Student: The target is a SnoaL-like domain-containing protein from Actinomycetospora: MSSSEAVAVARRLYEGFAARDTAAIGAMLHPEVRVYQAGDLPWAGTYEGPAGVGEFLRALLGHVDPRVEIVDLFAAGDAVVQIGRSRGKALATGRPFDASEVHVLRIRDGLVARFEAFVDVAAFRRALS

The starting binder is a nanobody, numbered sequentially: QVQLQESGGGLVQAGGSLRLSCAASGTIDSDARMGWYRQAPGKEREFVATINSNGEAYYADSVKGRFTISRDNAKNTVYLQMNSLKPEDTAVYYCAVLLADDFFKEYWGQGTQVTVSS

Predicted structure:
Amino acid sequence: MSSSEAVAVARRLYEGFAARDTAAIGAMLHPEVRVYQAGDLPWAGTYEGPAGVGEFLRALLGHVDPRVEIVDLFAAGDAVVQIGRSRGKALATGRPFDASEVHVLRIRDGLVARFEAFVDVAAFRRALS
Amino acid sequence: QVQLQESGGGLVQAGGSLRLSCAASGTIDSDARMGWYRQAPGKEREFVATINSNGEAYYADSVKGRFTISRDNAKNTVYLQMNSLKPEDTAVYYCAVLLADDFFKEYWGQGTQVTVSS
């Protein structure tokens, strides 16, 4: 798979997430997909398989209503890197957050096989508290 | 609930072909993704192929060019055409359905044996 094809897959994933289109997201998941969320957050940790992605999304969207702003999206070796911001409000408090973020994705067999998220944890924690 | 019934397994000589079928019943969404996995004795279950509701198909590297997945949405049935079979393809083949609307909940069939003799 070319670098441009991998970036296109990643872009479609972000479009699906923005639309909350679970069918589109599910269609792009490798059966062996793994999600990792770094940081001390209620949705942190490792999630395995498509059902694990569902658990991740349930935990994430159960706490916050994030909108992702992509600043840059590019191939780096066999990875796709997203640099951007996550903006929204915490559901329980109504407090806003505006967190810098980096995602590292790996595409295998034309599907998302890895999704690793690294964020400004303090920004989220201030909104959650 | 979704119920899955596989058919079409059996014994075949290397180089031969088999066609697996899996009919899904119950409450299956039009957006469901269907697929095939396999498990050889002593090994973990592994991905073989998937096909989404719009017909886009994806394959494990080990089967690309030899296997073809297809689906008939009117019958809620997924097929796996297996050509140029190798002894390494010997496994129990499982049908799976992924329901996107239920946070990617997966349903599995009971499996059908495929044995490829050398």

Where is the site?

Tutor: It spans the target's helical residues Thr22 to Ala27 and Pro50 to Arg58, loops around Pro31 and Asp109, and strand residue Leu111. Structures and outcomes here are computed, not measured, with each effect resting on a prediction model's assessment of the interface.

Student: Take T50Y+L98F+F104T. The binder's Thr50 in CDR2 grazes target Leu111. In CDR3, Leu98 meets target Pro50, and Phe104 lies against both helices, including Ile25, Val53 and Leu57.

Tutor: The candidate ranks far lower, with no reliable pose. Threonine probably cannot fill phenylalanine's hydrophobic seat, though the other substitutions may contribute.

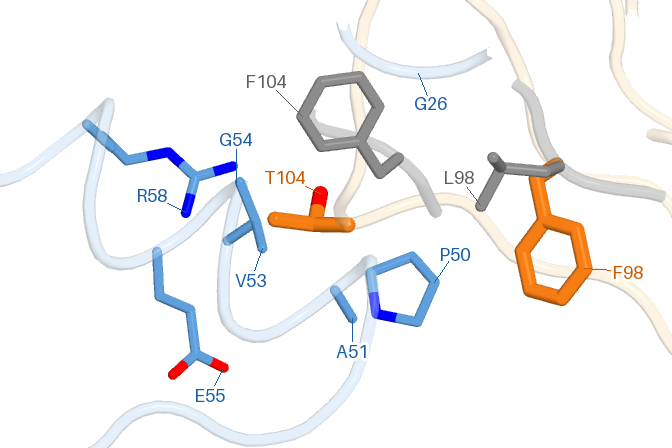
F104T and L98F are overlaid on the earlier pose near target Pro50 and Gly54, with old side chains gray, new ones orange and target residues blue. Each close-up shows one of several predicted models, with close polar atoms joined by dashes; the text follows the consensus of the predictions, so the two can differ.

Student: And Y58H+Y59K+A100Q? In CDR2, Tyr58 touches target Gly110 and Leu111, and Tyr59 brushes Asp109. CDR3's Ala100 meets target Thr22 and Ala23.

Tutor: It is much less likely to bind, by the model, and has no dependable placement. Glutamine may be too long or polar there, but its effect isn't isolated.

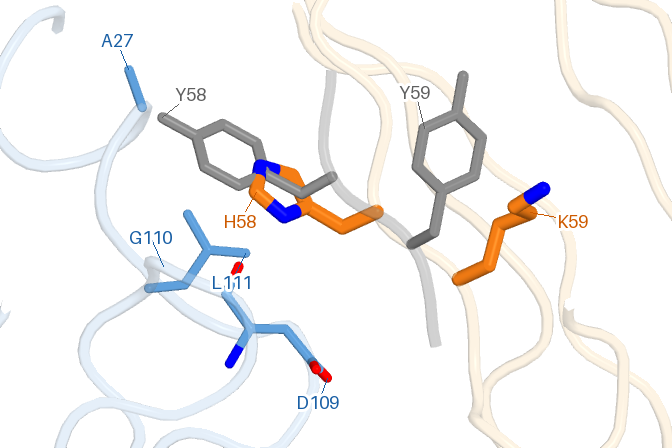
Y58H and Y59K appear beside target Asp109, Gly110 and Leu111.

Student: N52K+Y58P+F104D changes the binder's Tyr58 and Phe104, plus CDR2's Asn52, which skims target Ala27.

Tutor: The modelled interface deteriorates sharply, leaving the pose uncertain. Burying aspartate's charge could be costly, and proline could distort the backbone.

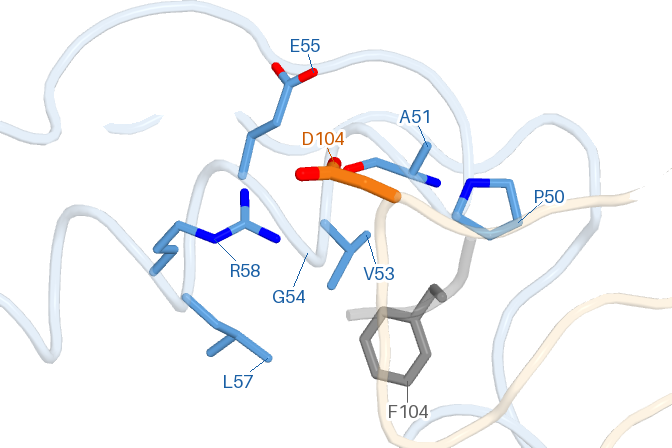
F104D is overlaid on the earlier pose near target Val53, Gly54 and Leu57.

Student: What about R33Y+A100F+F104E? Besides the binder's Ala100 and Phe104, it replaces CDR1's Arg33, which hydrogen-bonds to the target backbone at Gly26, Ala27 and Leu29.

Tutor: It is predicted to impair binding severely, and no convincing pose emerges. Every replacement of binder Phe104 so far is polar, a plausible common cause, although none comes alone.

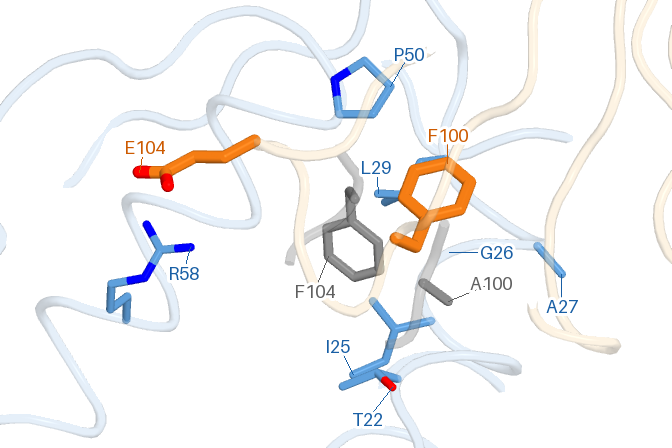
F104E and A100F are overlaid on the earlier pose near target Thr22, Ile25 and Gly26.

Student: How does L98Y fare, where the leucine rests on target Pro50?

Tutor: It ranks about the same, so the parent sequence stays. Tyrosine keeps that contact while others shift, suggesting room for a ring but no benefit.

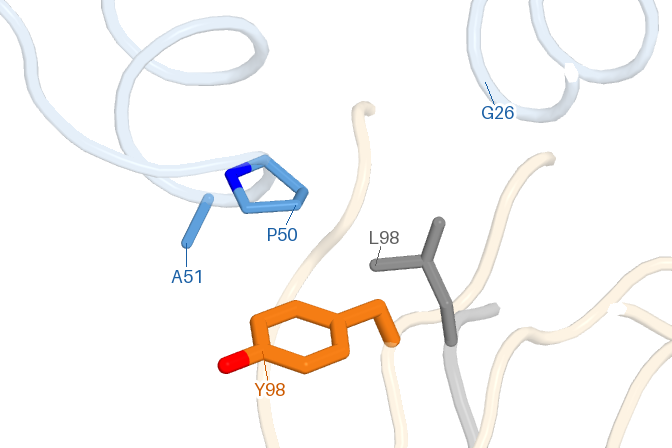
L98Y is shown beside target Pro50 and Ala51.

Student: Y58H+F103L changes the tyrosine on target Gly110 and Leu111, and a CDR3 phenylalanine on target Gly54 and Arg58.

Tutor: This is predicted to improve binding and becomes the parent sequence. Both new residues keep the same partners. Smaller side chains may fit more comfortably, but neither earns individual credit.

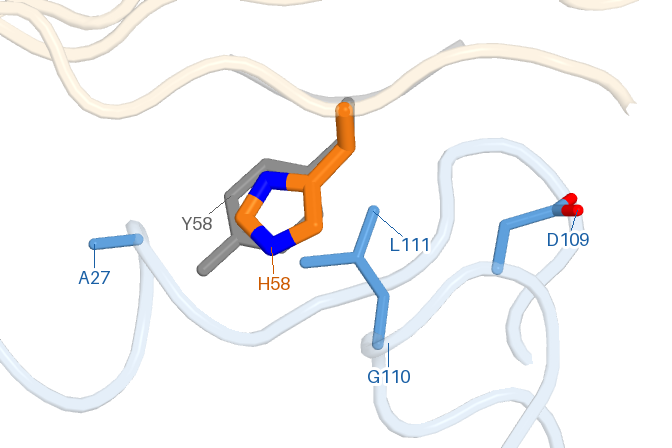
Y58H is shown with target Asp109, Gly110 and Leu111.

Student: What does R33H do, given arginine's hydrogen bonds to the target backbone?

Tutor: The candidate ranks lower. Histidine bonds only to target Gly26, probably lacking the reach for Ala27 and Leu29 too.

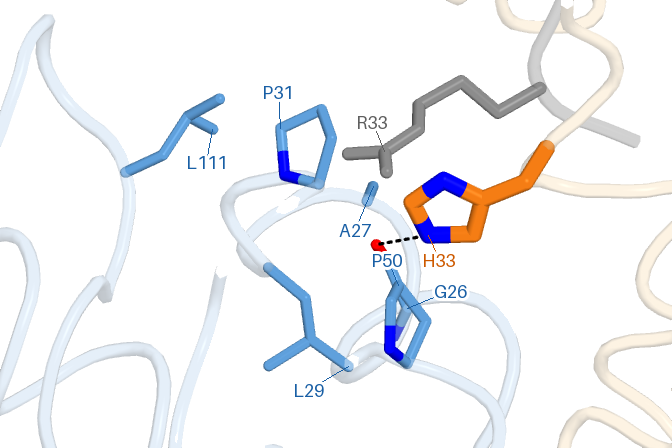
R33H appears near target Gly26, Ala27 and Leu29.

Student: And A32S+N52L? CDR1's Ala32 has no lasting target contact, and Asn52 only grazes target Ala27.

Tutor: It is predicted to diminish binding. Leucine settles against target Ala27, serine finds no steady partner, and binder His58 loses target Gly110. These contacts don't reveal which substitution is responsible.

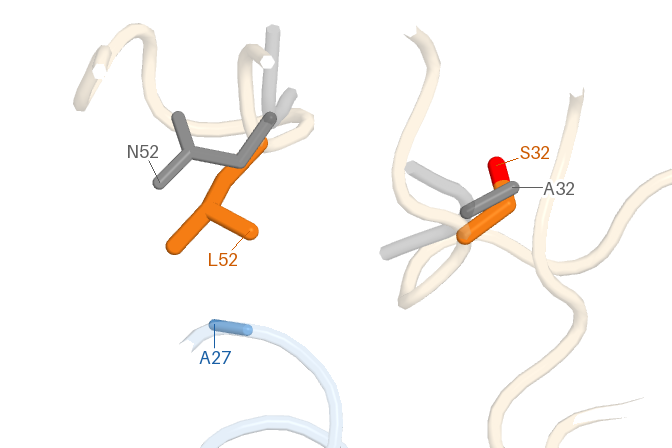
N52L and A32S are shown with target Ala27.

Student: Consider D31N+R33H+A100V. CDR1's Asp31 touches target Ala23, Arg33 bonds to the target backbone, and Ala100 meets target Thr22 and Ala23.

Tutor: The modelled interface improves, and all three carry forward. Binder Val100 keeps both contacts and adds a backbone hydrogen bond to target Thr22. Asn31 barely reaches target Ala23, and His33 rests on Gly26 without hydrogen bonding. Since R33H alone ranks lower, its companions probably compensate or change its setting.

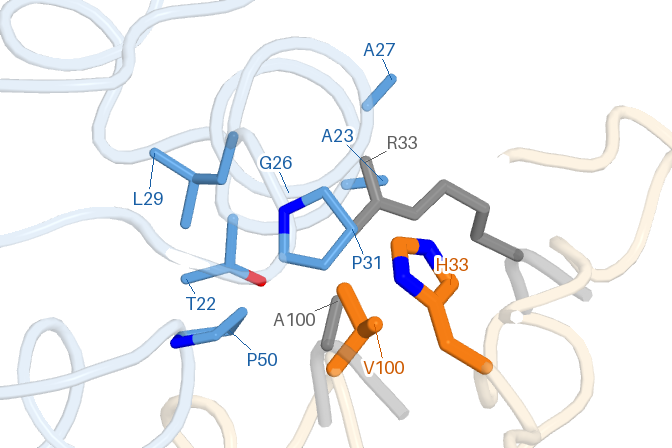
R33H and A100V appear near target Thr22, Ala23 and Gly26.

Student: E106M replaces a CDR3 glutamate lying against target Ala51.

Tutor: It is predicted to boost binding and joins the parent sequence. Methionine keeps that contact, while binder Phe104 gains target Leu57 and loses Pro50. An uncharged side chain plausibly suits alanine's methyl group better.

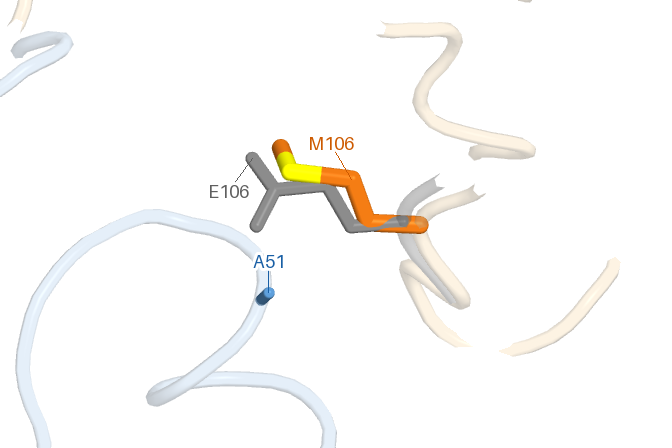
E106M is shown beside target Ala51.

Student: What about L103F? The leucine now touches target Leu57 and Arg58, with a backbone hydrogen bond to the latter.

Tutor: The candidate ranks much lower. Phenylalanine retains those interactions and even reaches target Leu61, so the contacts don't explain the drop. The ring may simply fit less well.

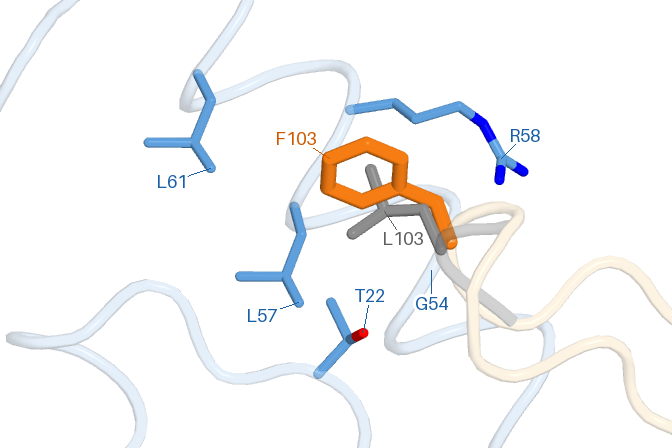
L103F appears with target Leu57, Arg58 and Leu61.

Student: And L103D, replacing that same leucine beside target Leu57 and Arg58?

Tutor: It is far less likely to bind, by the model, with no trustworthy pose. Any attraction to the arginine apparently cannot replace leucine's hydrophobic packing.

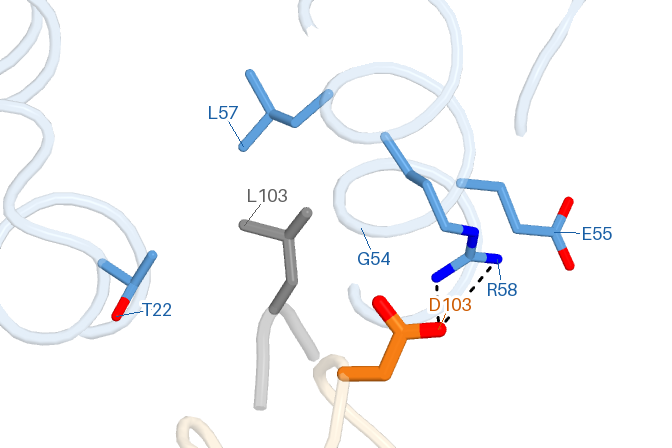
L103D is shown near target Gly54, Leu57 and Arg58.

Student: H58F+L103F+M106L changes that leucine, the histidine on target Pro31 and Leu111, and the methionine on target Ala51.

Tutor: The modelled interface deteriorates greatly, and the pose is unresolved. L103F is damaging alone, so the other two cannot be judged.

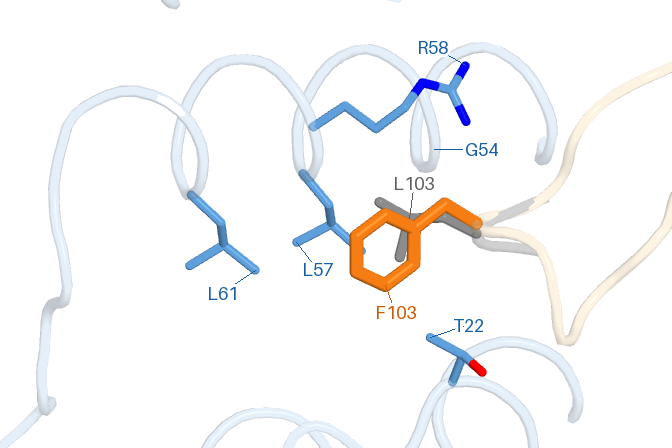
L103F appears near target Gly54, Leu57 and Arg58.

Student: H58Y+V100A+L103F restores starting residues opposite target Leu111, Thr22 and Arg58, respectively.

Tutor: It is predicted to impair binding heavily, without a credible placement. L103F is again a suspect, and losing valine's packing may add to it.

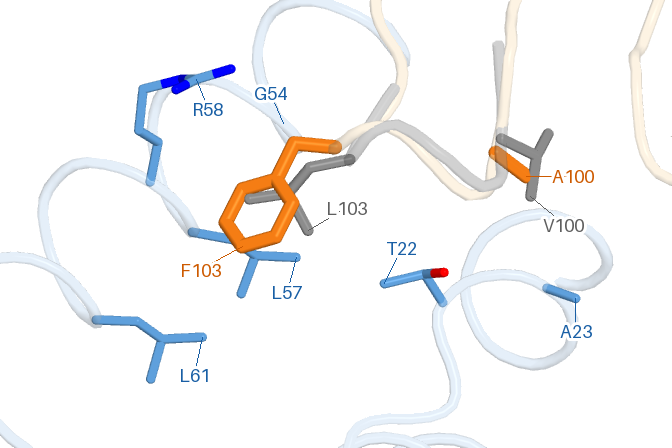
L103F and V100A are shown with target Thr22, Ala23, Leu57 and Arg58.

Student: What of L98M+D101L? Binder Leu98 covers target Pro50 and Ala51, while CDR3's Asp101 brushes target Thr22.

Tutor: It ranks far lower, with no settled pose. Aspartate might help shape the loop, or methionine might pack poorly; the pair doesn't distinguish these.

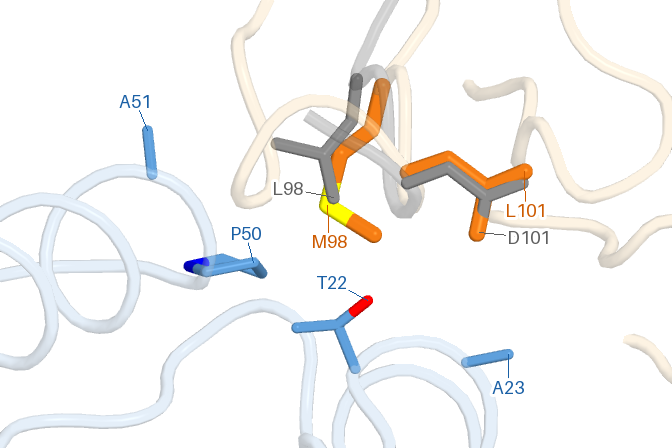
L98M and D101L appear near target Thr22, Pro50 and Ala51.

Student: And N52L alone? The asparagine now has no steady target contact.

Tutor: The candidate is more likely to bind, by the model, and is kept. Leucine meets target Ala27, plausibly adding hydrophobic contact, and binder Asp102 gains a backbone hydrogen bond to target Arg58. The drop with A32S+N52L may reflect the serine or the different parent sequence.

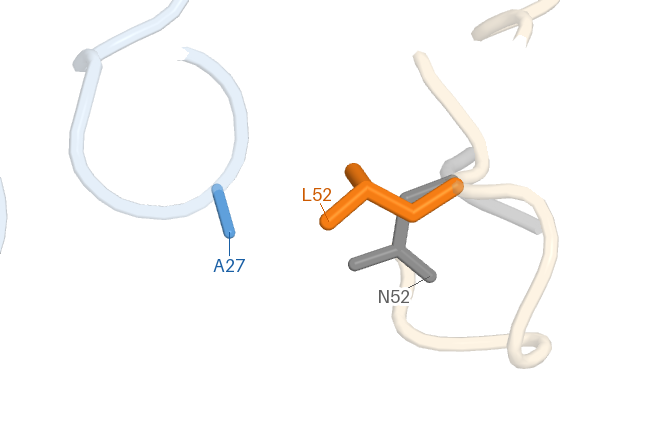
N52L is shown beside target Ala27.

Student: Which design is best overall?

Tutor: The one carrying D31N+R33H+N52L+Y58H+A100V+F103L+E106M, which ranks far higher than the start and has a confidently predicted interface: QVQLQESGGGLVQAGGSLRLSCAASGTIDSNAHMGWYRQAPGKEREFVATILSNGEAHYADSVKGRFTISRDNAKNTVYLQMNSLKPEDTAVYYCAVLLVDDLFKMYWGQGTQVTVSS

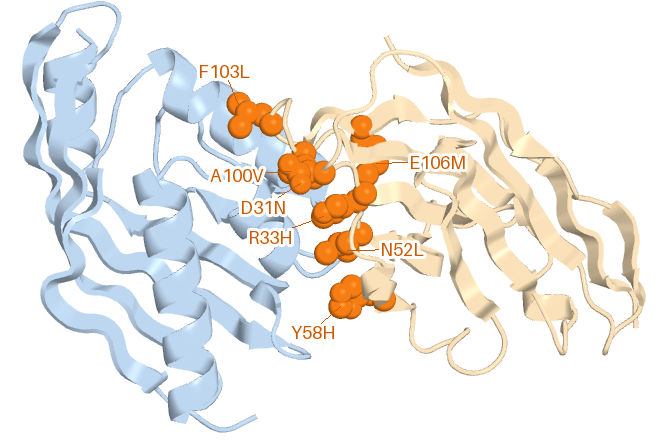
The final complex shows the target pale blue, the binder pale orange and the changed side chains as orange spheres.

Student: What does this target want from a binder?

Tutor: The predictions favor a largely hydrophobic CDR3 against the target's helices. Binder Phe104 has the broadest contact, Leu103 lies on target Leu57 and Arg58, and Met106 meets target Ala51. Binder Leu98 covers target Pro50, where tyrosine also appears tolerated. Around these, binder Leu52 on target Ala27 helps, while Val100 on target Thr22 and His58 on target Leu111 are supported only in combinations.

The predictions argue against phenylalanine or aspartate at binder position 103, against histidine at 33 without accompanying substitutions and, less directly, against polar residues at 104. Side-chain fit appears to matter more than simply touching more of the target.